A minibinder against a helix-turn-helix DNA binding domain protein

The target was a protein with a helix-turn-helix DNA binding domain. Its site consisted of the exposed face of a helix and the long loop that follows it, rich in proline, alanine and arginine. Every structure and binding outcome described here was computed, and none was measured.

The target sequence was: MPLTDDQTEILARDLLTIARCARALHAQLQPGSNAGDGVWHRPVYGPRPPCSITVLDLLHEADQVLAGWLGNIAHDYLGDHADGADQPPRAWAARRDRTTHAKANRLYEQRHLLASREYATTAAEEIAQQARTLADHAEPPAPQPSPSIRKEVHATAADLAKVATHITGRTITRKAITYWGNAGYIPRRQGAAGETVYLLDDVLNHAQKE

The starting design, a helical minibinder of 78 residues, was: MTLLELVKQLSPEKQEDFIDHMVMVAQGAPNRELLKKVVHIFFPELSEEEKDRYADEAAEIFVDSDEEYEEFVAALSQ

Computed backbone of the complex, before any changes:
């Protein structure tokens, strides 16, 4: 069911909320970054804190929702222009950016196309849920988490090699982490943009045994 | 014939349009069928087997690897 003008305005705000909150949550995941303000959060005691794992899961879910709706409107666009020489909207095509916030911005730029579709109400409801979920997790606006929280994120082999080398004081290479994943010593996962990622703790635990 | 060689046969304007279409569909998921549709739009004369092969090559370039994408775009500028 297509959206009303009021519903389209709500969709627009939800997409901008996702873009803002996804960028803020990504910034929380950067290891040792001076981009954070360094304000101390209350320490998390006990087993590995769930907030870094929760942030990755939230971003992954938002990314899947956004990628699905981008795929649906791309499918409809190509179907409407199957014989056409019509160019896609420039906002879709100008840059290859696979981040969650970029996907939200792409849908925002195409919000009127999305709003016109028979599935628009379903898309708006799912996007609103992601906006609420990400905003709830980003509030209060968080300073950078403590360094101990950052140790428990999923990242690519290249990023984890840097982090694991820093933490352990021993050289842990990208190739070693990739080999461990390919050989089955540590689990491999697919990141939000389709890249292969690993859990920092799995890398650190395996590196101890090596 | 590679996808690069095929796309080079297009006018410069259509080469840019091809890239724009591929980047558009690569942001979505699933995208394999859409990659094939873009190949069909720009090269409708190809057989279905050729369209499938070029769609697979397009996935390697536009979905799987930032390095291959950058090399592809740079090679078109030559």
């Amino acid at each position: 069911m297509p959206l009303t003008d009021d519903q389209t305005e709500i969709l627009a705000r939800d997409l901008l909320t996702i873009a803002r909150c996804a960028r803020a949550l990504h910034a929380q995941l950067q290891p040792g970054s001076n981009a954070g303000d360094g304000v101390w959060h209350r320490p998390v005691y006990g087993p590995r804190p769930p907030c870094s794992i929760t942030v990755l899961d939230l971003l992954h879910e938002a990314d899947q929702v956004l990628a699905g709706w981008l795929g649906n409107i791309a499918h409809d666009y190509l179907g409407d222009h199957a014989d056409g020489a019509d160019q896609p909207p420039r906002a879709w095509a100008a840059r290859r950016d696979r981040t969650t916030h970029a996907k939200a911005n792409r849908l925002y730029e195409q919000r009127h196309l999305l709003a016109s579709r028979e599935y628009a109400t379903t898309a708006a409801e799912e996007i609103a849920q992601q906006a609420r979920t990400l905003a709830d997790h980003a509030e209060p606006p968080a300073p950078q988490p403590s360094p101990s929280i950052r140790k428990e994120v999923h990242a690519t082999a290249a990023d984890l090699a840097k982090v694991a080398t820093h933490i352990t004081g021993r050289t842990i290479t990208r190739k070693a982490i990739t080999y461990w994943g390919n050989a089955g010593y540590i689990p491999r996962r697919q990141g939000a943009a389709g890249e292969t990622v690993y859990l920092l703790d799995d890398v650190l635990n395996h590196a101890q045994k090596e | 014939m590679t996808l690069l060689e095929l796309v080079k046969q297009l006018s410069p304007e259509k080469q840019e349009d091809f890239i724009d279409h591929m980047v558009m569909v690569a942001q979505g998921a699933p995208n394999r069928e859409l990659l094939k549709k873009v190949v069909h739009i720009f090269f409708p004369e190809l057989s279905e087997e050729e369209k499938d092969r070029y769609a697979d090559e397009a996935a390697e370039i536009f979905v799987d690897s930032d390095e291959e994408y950058e090399e592809f775009v740079a090679a078109l500028s030559q």

In the starting model, binder residues M24, L34 and V38 gathered around L78 on the target helix, and binder A29 made a backbone hydrogen bond with target A67. Along the target loop, binder D20 and H21 lay against P88, while binder F62, V63, S65, D66 and Y69 engaged R96 and R98. All mutations were made in the binder, each trial starting from the best design so far.

Following L34->N in trial 1, the binder was predicted to bind much less tightly. The leucine, in binder helix 3, had rested against target H75 and L78, and the variant could not be placed on the target with confidence. In these surroundings, a smaller, polar side chain apparently could not make up for the lost nonpolar contact.

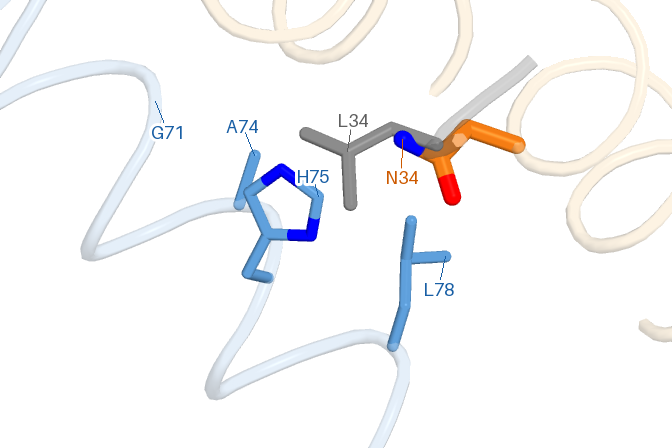
L34->N beside target G71, A74, H75 and L78, with the old side chain in gray, the new one in orange and target residues in blue. Throughout, dashed lines are the polar contacts of just the one model drawn; a bond that most other predictions lack is treated as absent in the text.

As for I41->N in trial 2, predicted binding suffered. The isoleucine, also in helix 3, had only grazed target L78, H81, A82 and G84. Asparagine settled against A82, while elsewhere the backbone hydrogen bond from binder S65 to target R96 disappeared. Even light nonpolar contact may have been useful here.

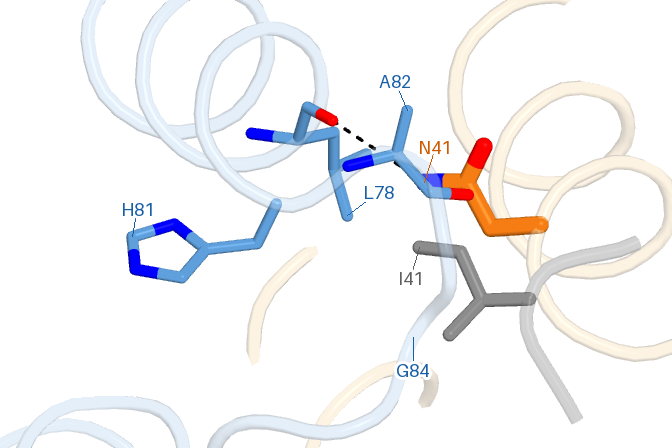
I41->N with target L78, H81, A82 and G84.

In trial 3, the computed outcome of V38->A was a large loss of binding. This helix 3 valine had pressed against target L78, and no reliable complex emerged with alanine. Removing the branches of the side chain probably left the target leucine less well covered.

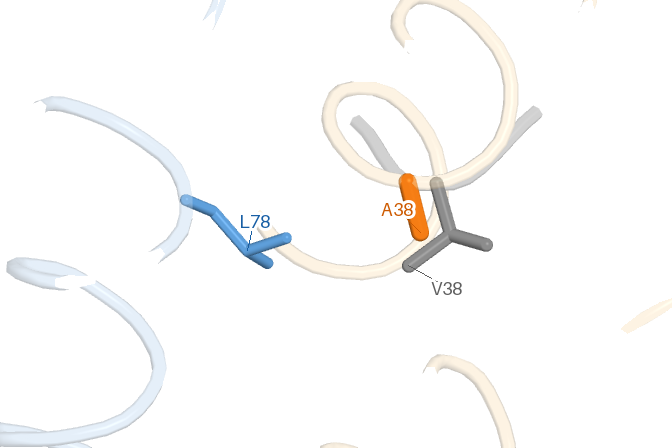
V38->A next to target L78.

If A29->G went ahead, as in trial 4, the starting design was expected to be by far the better binder. A29, in the loop after binder helix 2, had bonded backbone to backbone with target A67, and the glycine variant had no dependable placement. Glycine can make the same bond, so the cost may have come from a more flexible loop.

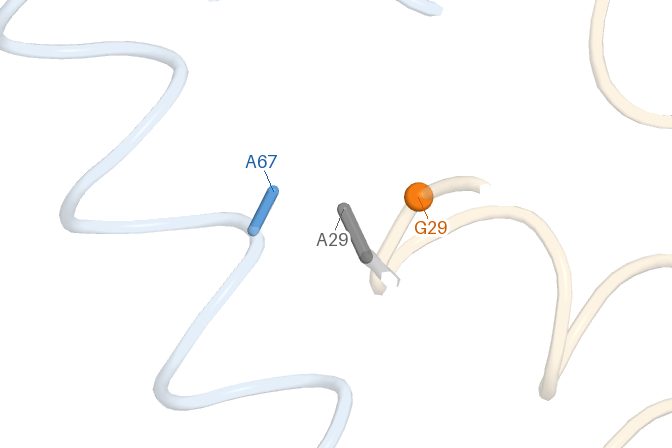
A29->G next to target A67.

With D20->I, H21->L, G28->V and S65->Q applied in trial 5, modelled binding was greatly reduced. Binder D20 and H21 had leaned on target P88, the loop residue G28 had skimmed target A67, L70 and G71, and S65 had made a backbone hydrogen bond to target R96. No convincing arrangement replaced these contacts. Valine might have crowded the target helix, but its effect could not be separated from the others.

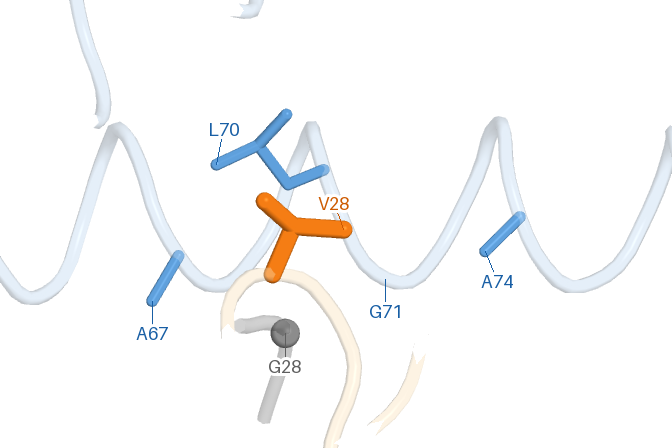
G28->V, laid onto the earlier design's pose, with target A67, L70, G71 and A74.

Following L34->R in trial 6, the binder was predicted to hold the target far less tightly. The leucine's contacts with target H75 and L78 gave way to an uncertain placement. A long, charged side chain was presumably a poor match for this largely nonpolar patch.

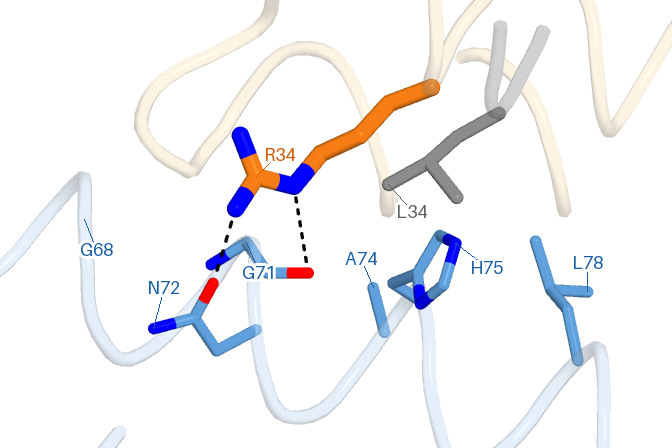
L34->R among target G68, G71, N72, A74, H75 and L78.

In the case of H21->E, trial 7, computed binding suffered badly. The histidine in helix 2 had lain against target P88, and the variant found no well-defined position. Glutamate lacks a ring to set against proline, and its charge may have been unwelcome near target D86.

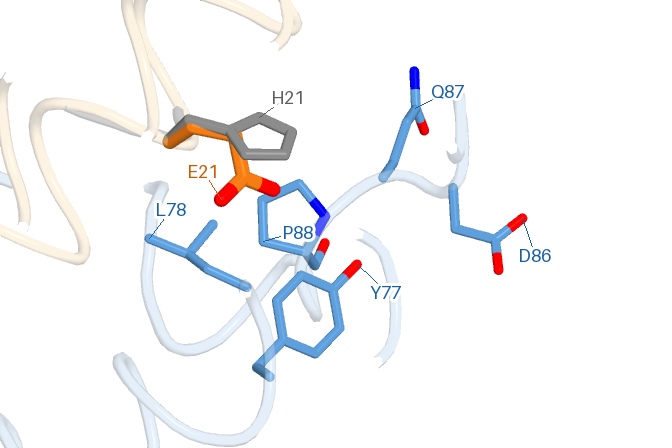
H21->E, superimposed on the earlier design's pose, with target Y77, L78, D86, Q87 and P88.

In trial 8, the predicted outcome of V23->N, Q27->N, P30->L and L34->N was an improvement. In helix 2, position 23 exchanged faint contacts with target W92 and R95 for equally faint ones with A93 and R96. Position 27 left target R106 and lay loosely near A67, R95, D97, R98 and K103. In the binder loop, L30 brushed target G71 and N72, where proline had made no lasting contact. N34 stayed against target H75 and L78 and added a hydrogen bond to the backbone of G71, and binder K37 now rested on H75.

The same L34->N had been very damaging alone, so its effect evidently depended on the accompanying mutations. Replacing the nearby proline may have let the amide reach the target backbone, although no variant tested this separately. All four mutations were carried forward in the new best design so far.

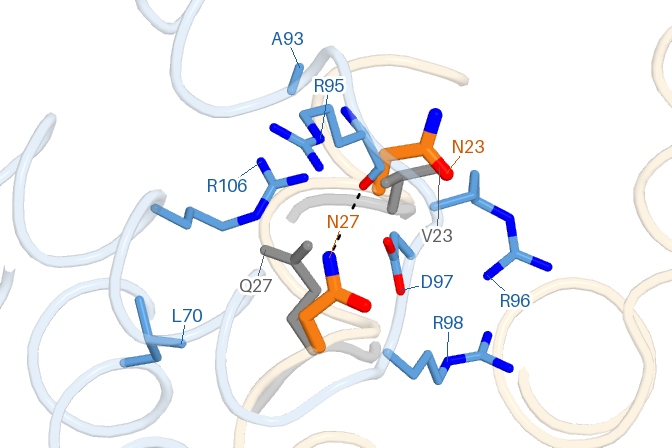
Q27->N and V23->N with target L70, A93, R95, R96, D97, R98 and R106.

If D20->Y, M24->F, A29->L and F42->Q were adopted, as in trial 9, the best design so far was expected to remain much the stronger binder. Binder M24 had nestled against target Y77, L78 and W92, and A29 had held the backbone bond to A67. D20 had only brushed target A93, and F42 had no regular partner. The variant could not be positioned reliably, perhaps because a rigid ring fitted poorly where flexible methionine had sat, though any of the mutations could have contributed.

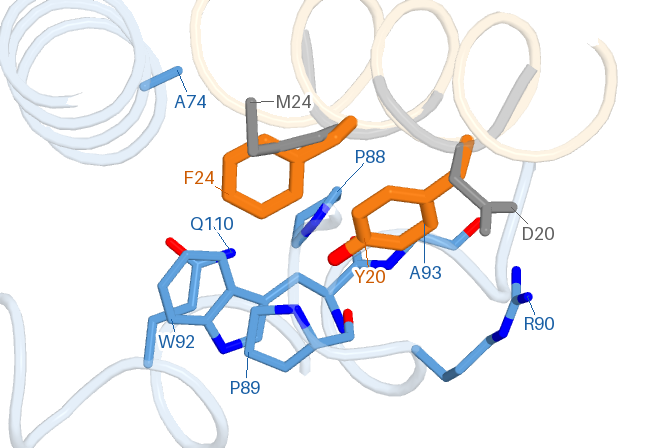
M24->F and D20->Y, laid onto the earlier design's pose, with target A74, P88, P89, R90, W92 and A93.

With Y69->R applied in trial 10, predicted binding was sharply reduced. The tyrosine in helix 5 had lain against target R96, and no trustworthy complex was found without it. An aromatic ring is a good partner for arginine, whereas a second arginine probably brought repulsion.

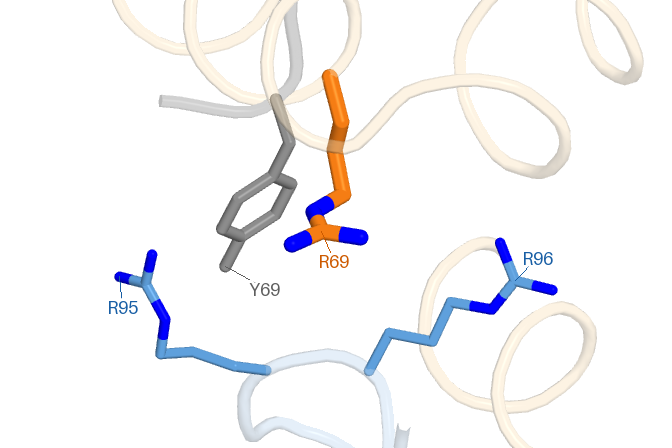
Y69->R beside target R95 and R96.

Following H21->I, N27->Y, A29->M and S65->D in trial 11, the binder was expected to bind much more weakly. Binder H21 had lightly touched target L78 and P88, N27 and S65 had loosely met the arginine-rich stretch, and A29 had bonded to target A67. The new contacts were too uncertain to explain the loss, though extra bulk at positions 27 and 29 was one possible cause.

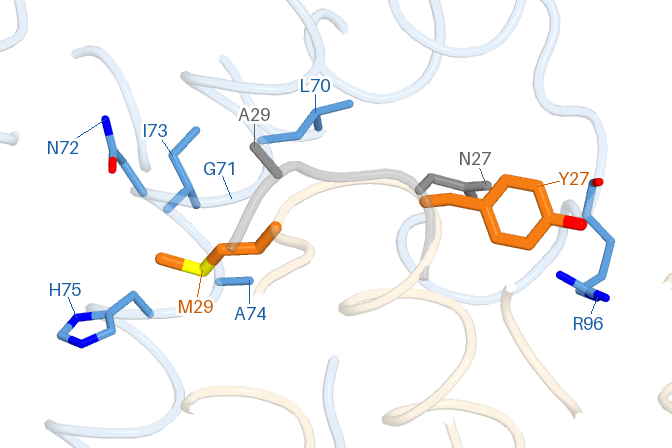
N27->Y and A29->M, overlaid on the earlier design's pose, with target L70 to H75 and R96.

On the matter of D20->V, V25->T, V63->T and Y69->L in trial 12, modelled binding suffered severely. Binder D20 and V25 had made glancing contact with target A93 and L78, respectively. V63, in helix 4, had formed a backbone hydrogen bond to target R98, and Y69 had supported R96. The variant had no credible bound position, and the loss could not be assigned to one mutation.

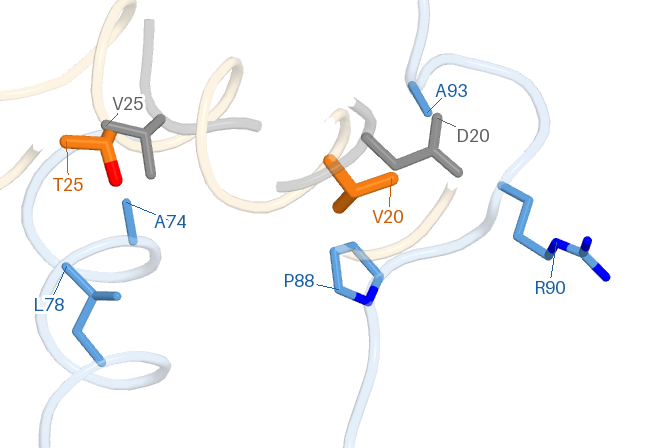
D20->V and V25->T with target A74, L78, P88, R90 and A93.

In trial 13, the computed outcome of E13->K, E16->P, D66->E and Y69->L was a large loss. Positions 13 and 16 had no persistent target contact before or after. Binder D66 had formed salt bridges with target R96 and R98, but the longer glutamate merely lay against R96. L69 also kept contact with R96, and binder E33 gained a hydrogen bond to target H75. The missing salt bridges were a plausible cause, as was a proline disturbing helix 2.

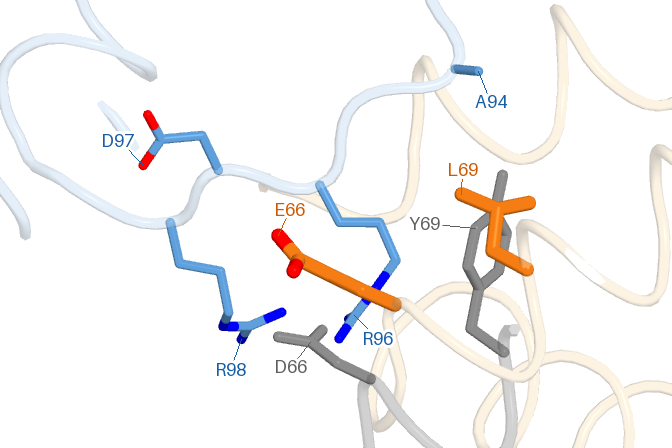
D66->E and Y69->L with target A94, R96, D97 and R98.

If Y69->L went ahead alone, as in trial 14, the best design so far was predicted to remain the better binder. Leucine still lay against target R96, which suggested that the flat, polarizable tyrosine ring offered more than simple contact. The loss was milder than in trials 12 and 13, so the other mutations there probably added damage of their own.

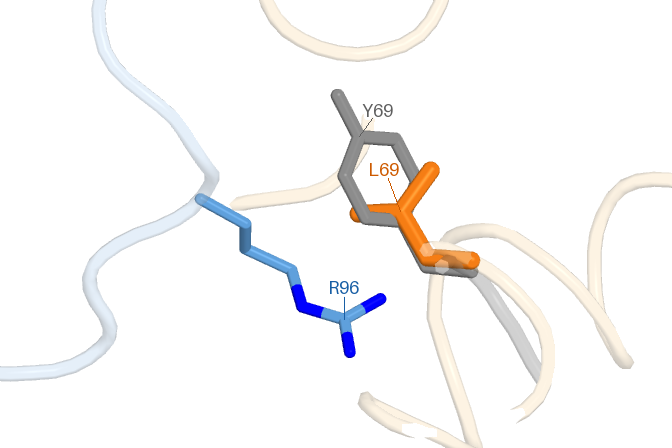
Y69->L next to target R96.

With D17->N, A29->E, N31->T and N34->M applied in trial 15, predicted binding was greatly reduced. Position 17, formerly just touching target P88, now sat against it and hydrogen bonded to the backbone of A85. E29 kept the backbone bond to target A67, and position 31 still had no steady partner. M34 lay against target A74 and H75, but lacked the asparagine's bond to G71 and its contact with L78.

Elsewhere, binder K37 no longer rested on target H75, binder K14 gained a salt bridge with target D86, and binder D20 and H21 met target P89. These gains apparently did not compensate for changes along the target helix, although no single mutation could be blamed.

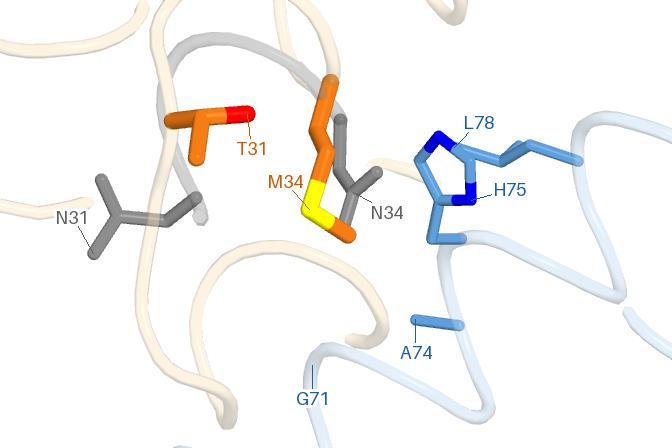
N34->M and N31->T with target G71, A74, H75 and L78.

Following D17->L in trial 16, the binder was predicted to bind more tightly. The aspartate in helix 2 had grazed target P88, and leucine grazed both P88 and P89, a difference too small to explain the gain by itself. A nonpolar side chain may have suited the prolines better, while removing a negative charge near target D86. D17->L was carried forward in the new best design so far.

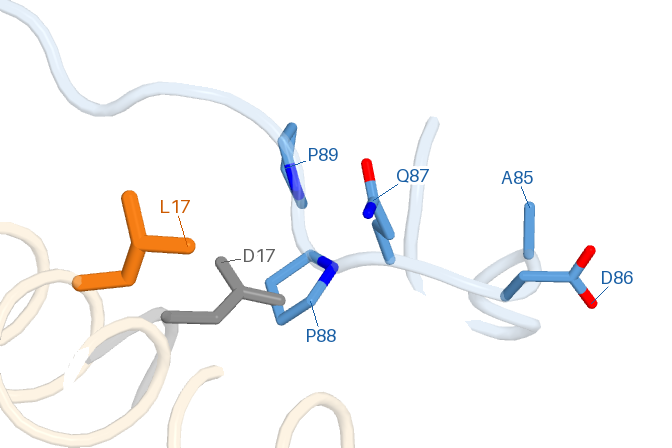
D17->L alongside target A85, D86, Q87, P88 and P89.

As for N23->P, N27->R, L30->K and S65->T in trial 17, computed binding suffered heavily. In the design carrying L17, binder N23 had hydrogen bonded to the backbone of target A94, N27 had bonded to target R98, and L30 had rested on target N72 and H75. S65 had only skimmed target R96. The variant gave no reliable complex. Proline within helix 2 and added positive charge near the target's arginines were both plausible causes.

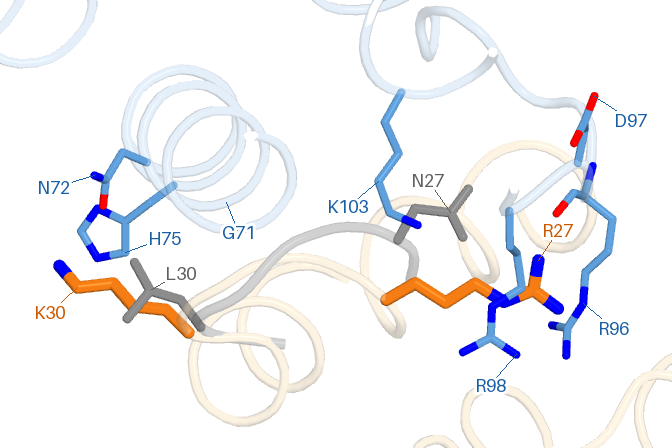
N27->R and L30->K, laid onto the earlier design's pose, with target G71, N72, H75, R96, D97, R98 and K103.

In trial 18, the predicted outcome of N23->L was a loss of binding. The asparagine had sat against target A94 and bonded to its backbone, whereas leucine lay against R95 and the binder shifted. Binder L17 gained contact with target Q87, and D20 and H21 with P88, but H21 lost a hydrogen bond to the backbone of P89, and both H21 and M24 left A91. The amide seemed to help align helix 2 with the target loop.

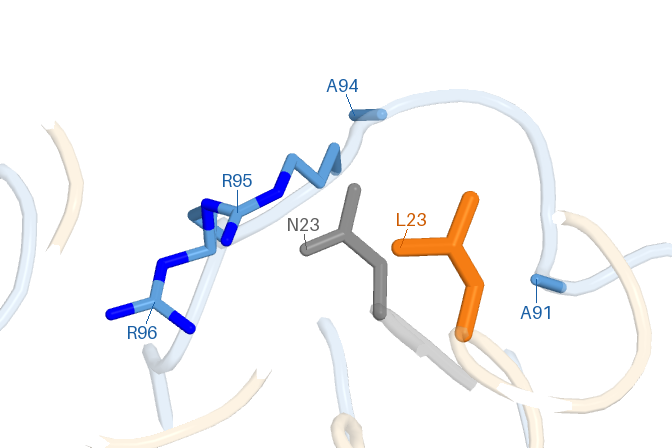
N23->L with target A91, A94, R95 and R96.

The best design overall came from trial 16. It carried D17->L, V23->N, Q27->N, P30->L and L34->N, had a confidently modelled interface, and was predicted to bind far better than the starting design.

Its sequence was: MTLLELVKQLSPEKQELFIDHMNMVANGALNRENLKKVVHIFFPELSEEEKDRYADEAAEIFVDSDEEYEEFVAALSQ

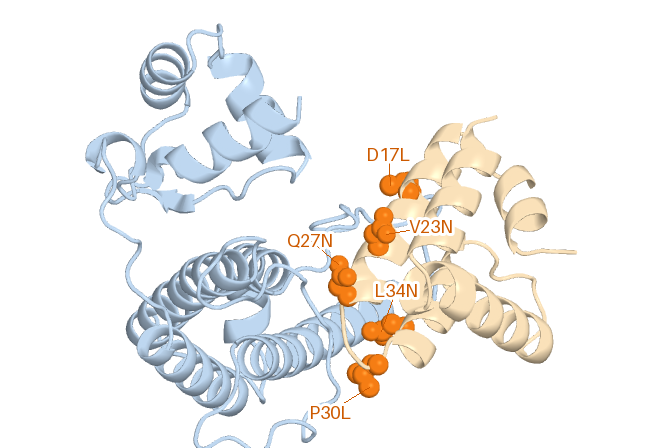
The whole final complex, with the target in pale blue, the binder in pale orange and the side chains that differ from the start as orange spheres.

Against the target helix, the predictions favored nonpolar side chains around L78, supplied by binder M24, V38 and I41, and a retained alanine at binder position 29, whose backbone met target A67. They also favored short, neutral hydrogen-bonding side chains: binder N23 and N34 reached the target backbone at A94 and G71, and N27 reached R98. These asparagines arrived together with L30 and were best regarded as a set, since N34 alone was strongly disfavored.

Along the target loop, the predictions favored leucine over aspartate at binder position 17 and histidine over glutamate at 21. Target R96 and R98 were best served by aspartate at binder position 66, tyrosine at 69 and backbone hydrogen bonds from 62 and 63. The changes to avoid, by the same predictions, were arginine at binder position 34 or 69, glycine at 29, alanine at 38, asparagine at 41, and leucine in place of the amide at 23 or the ring at 69.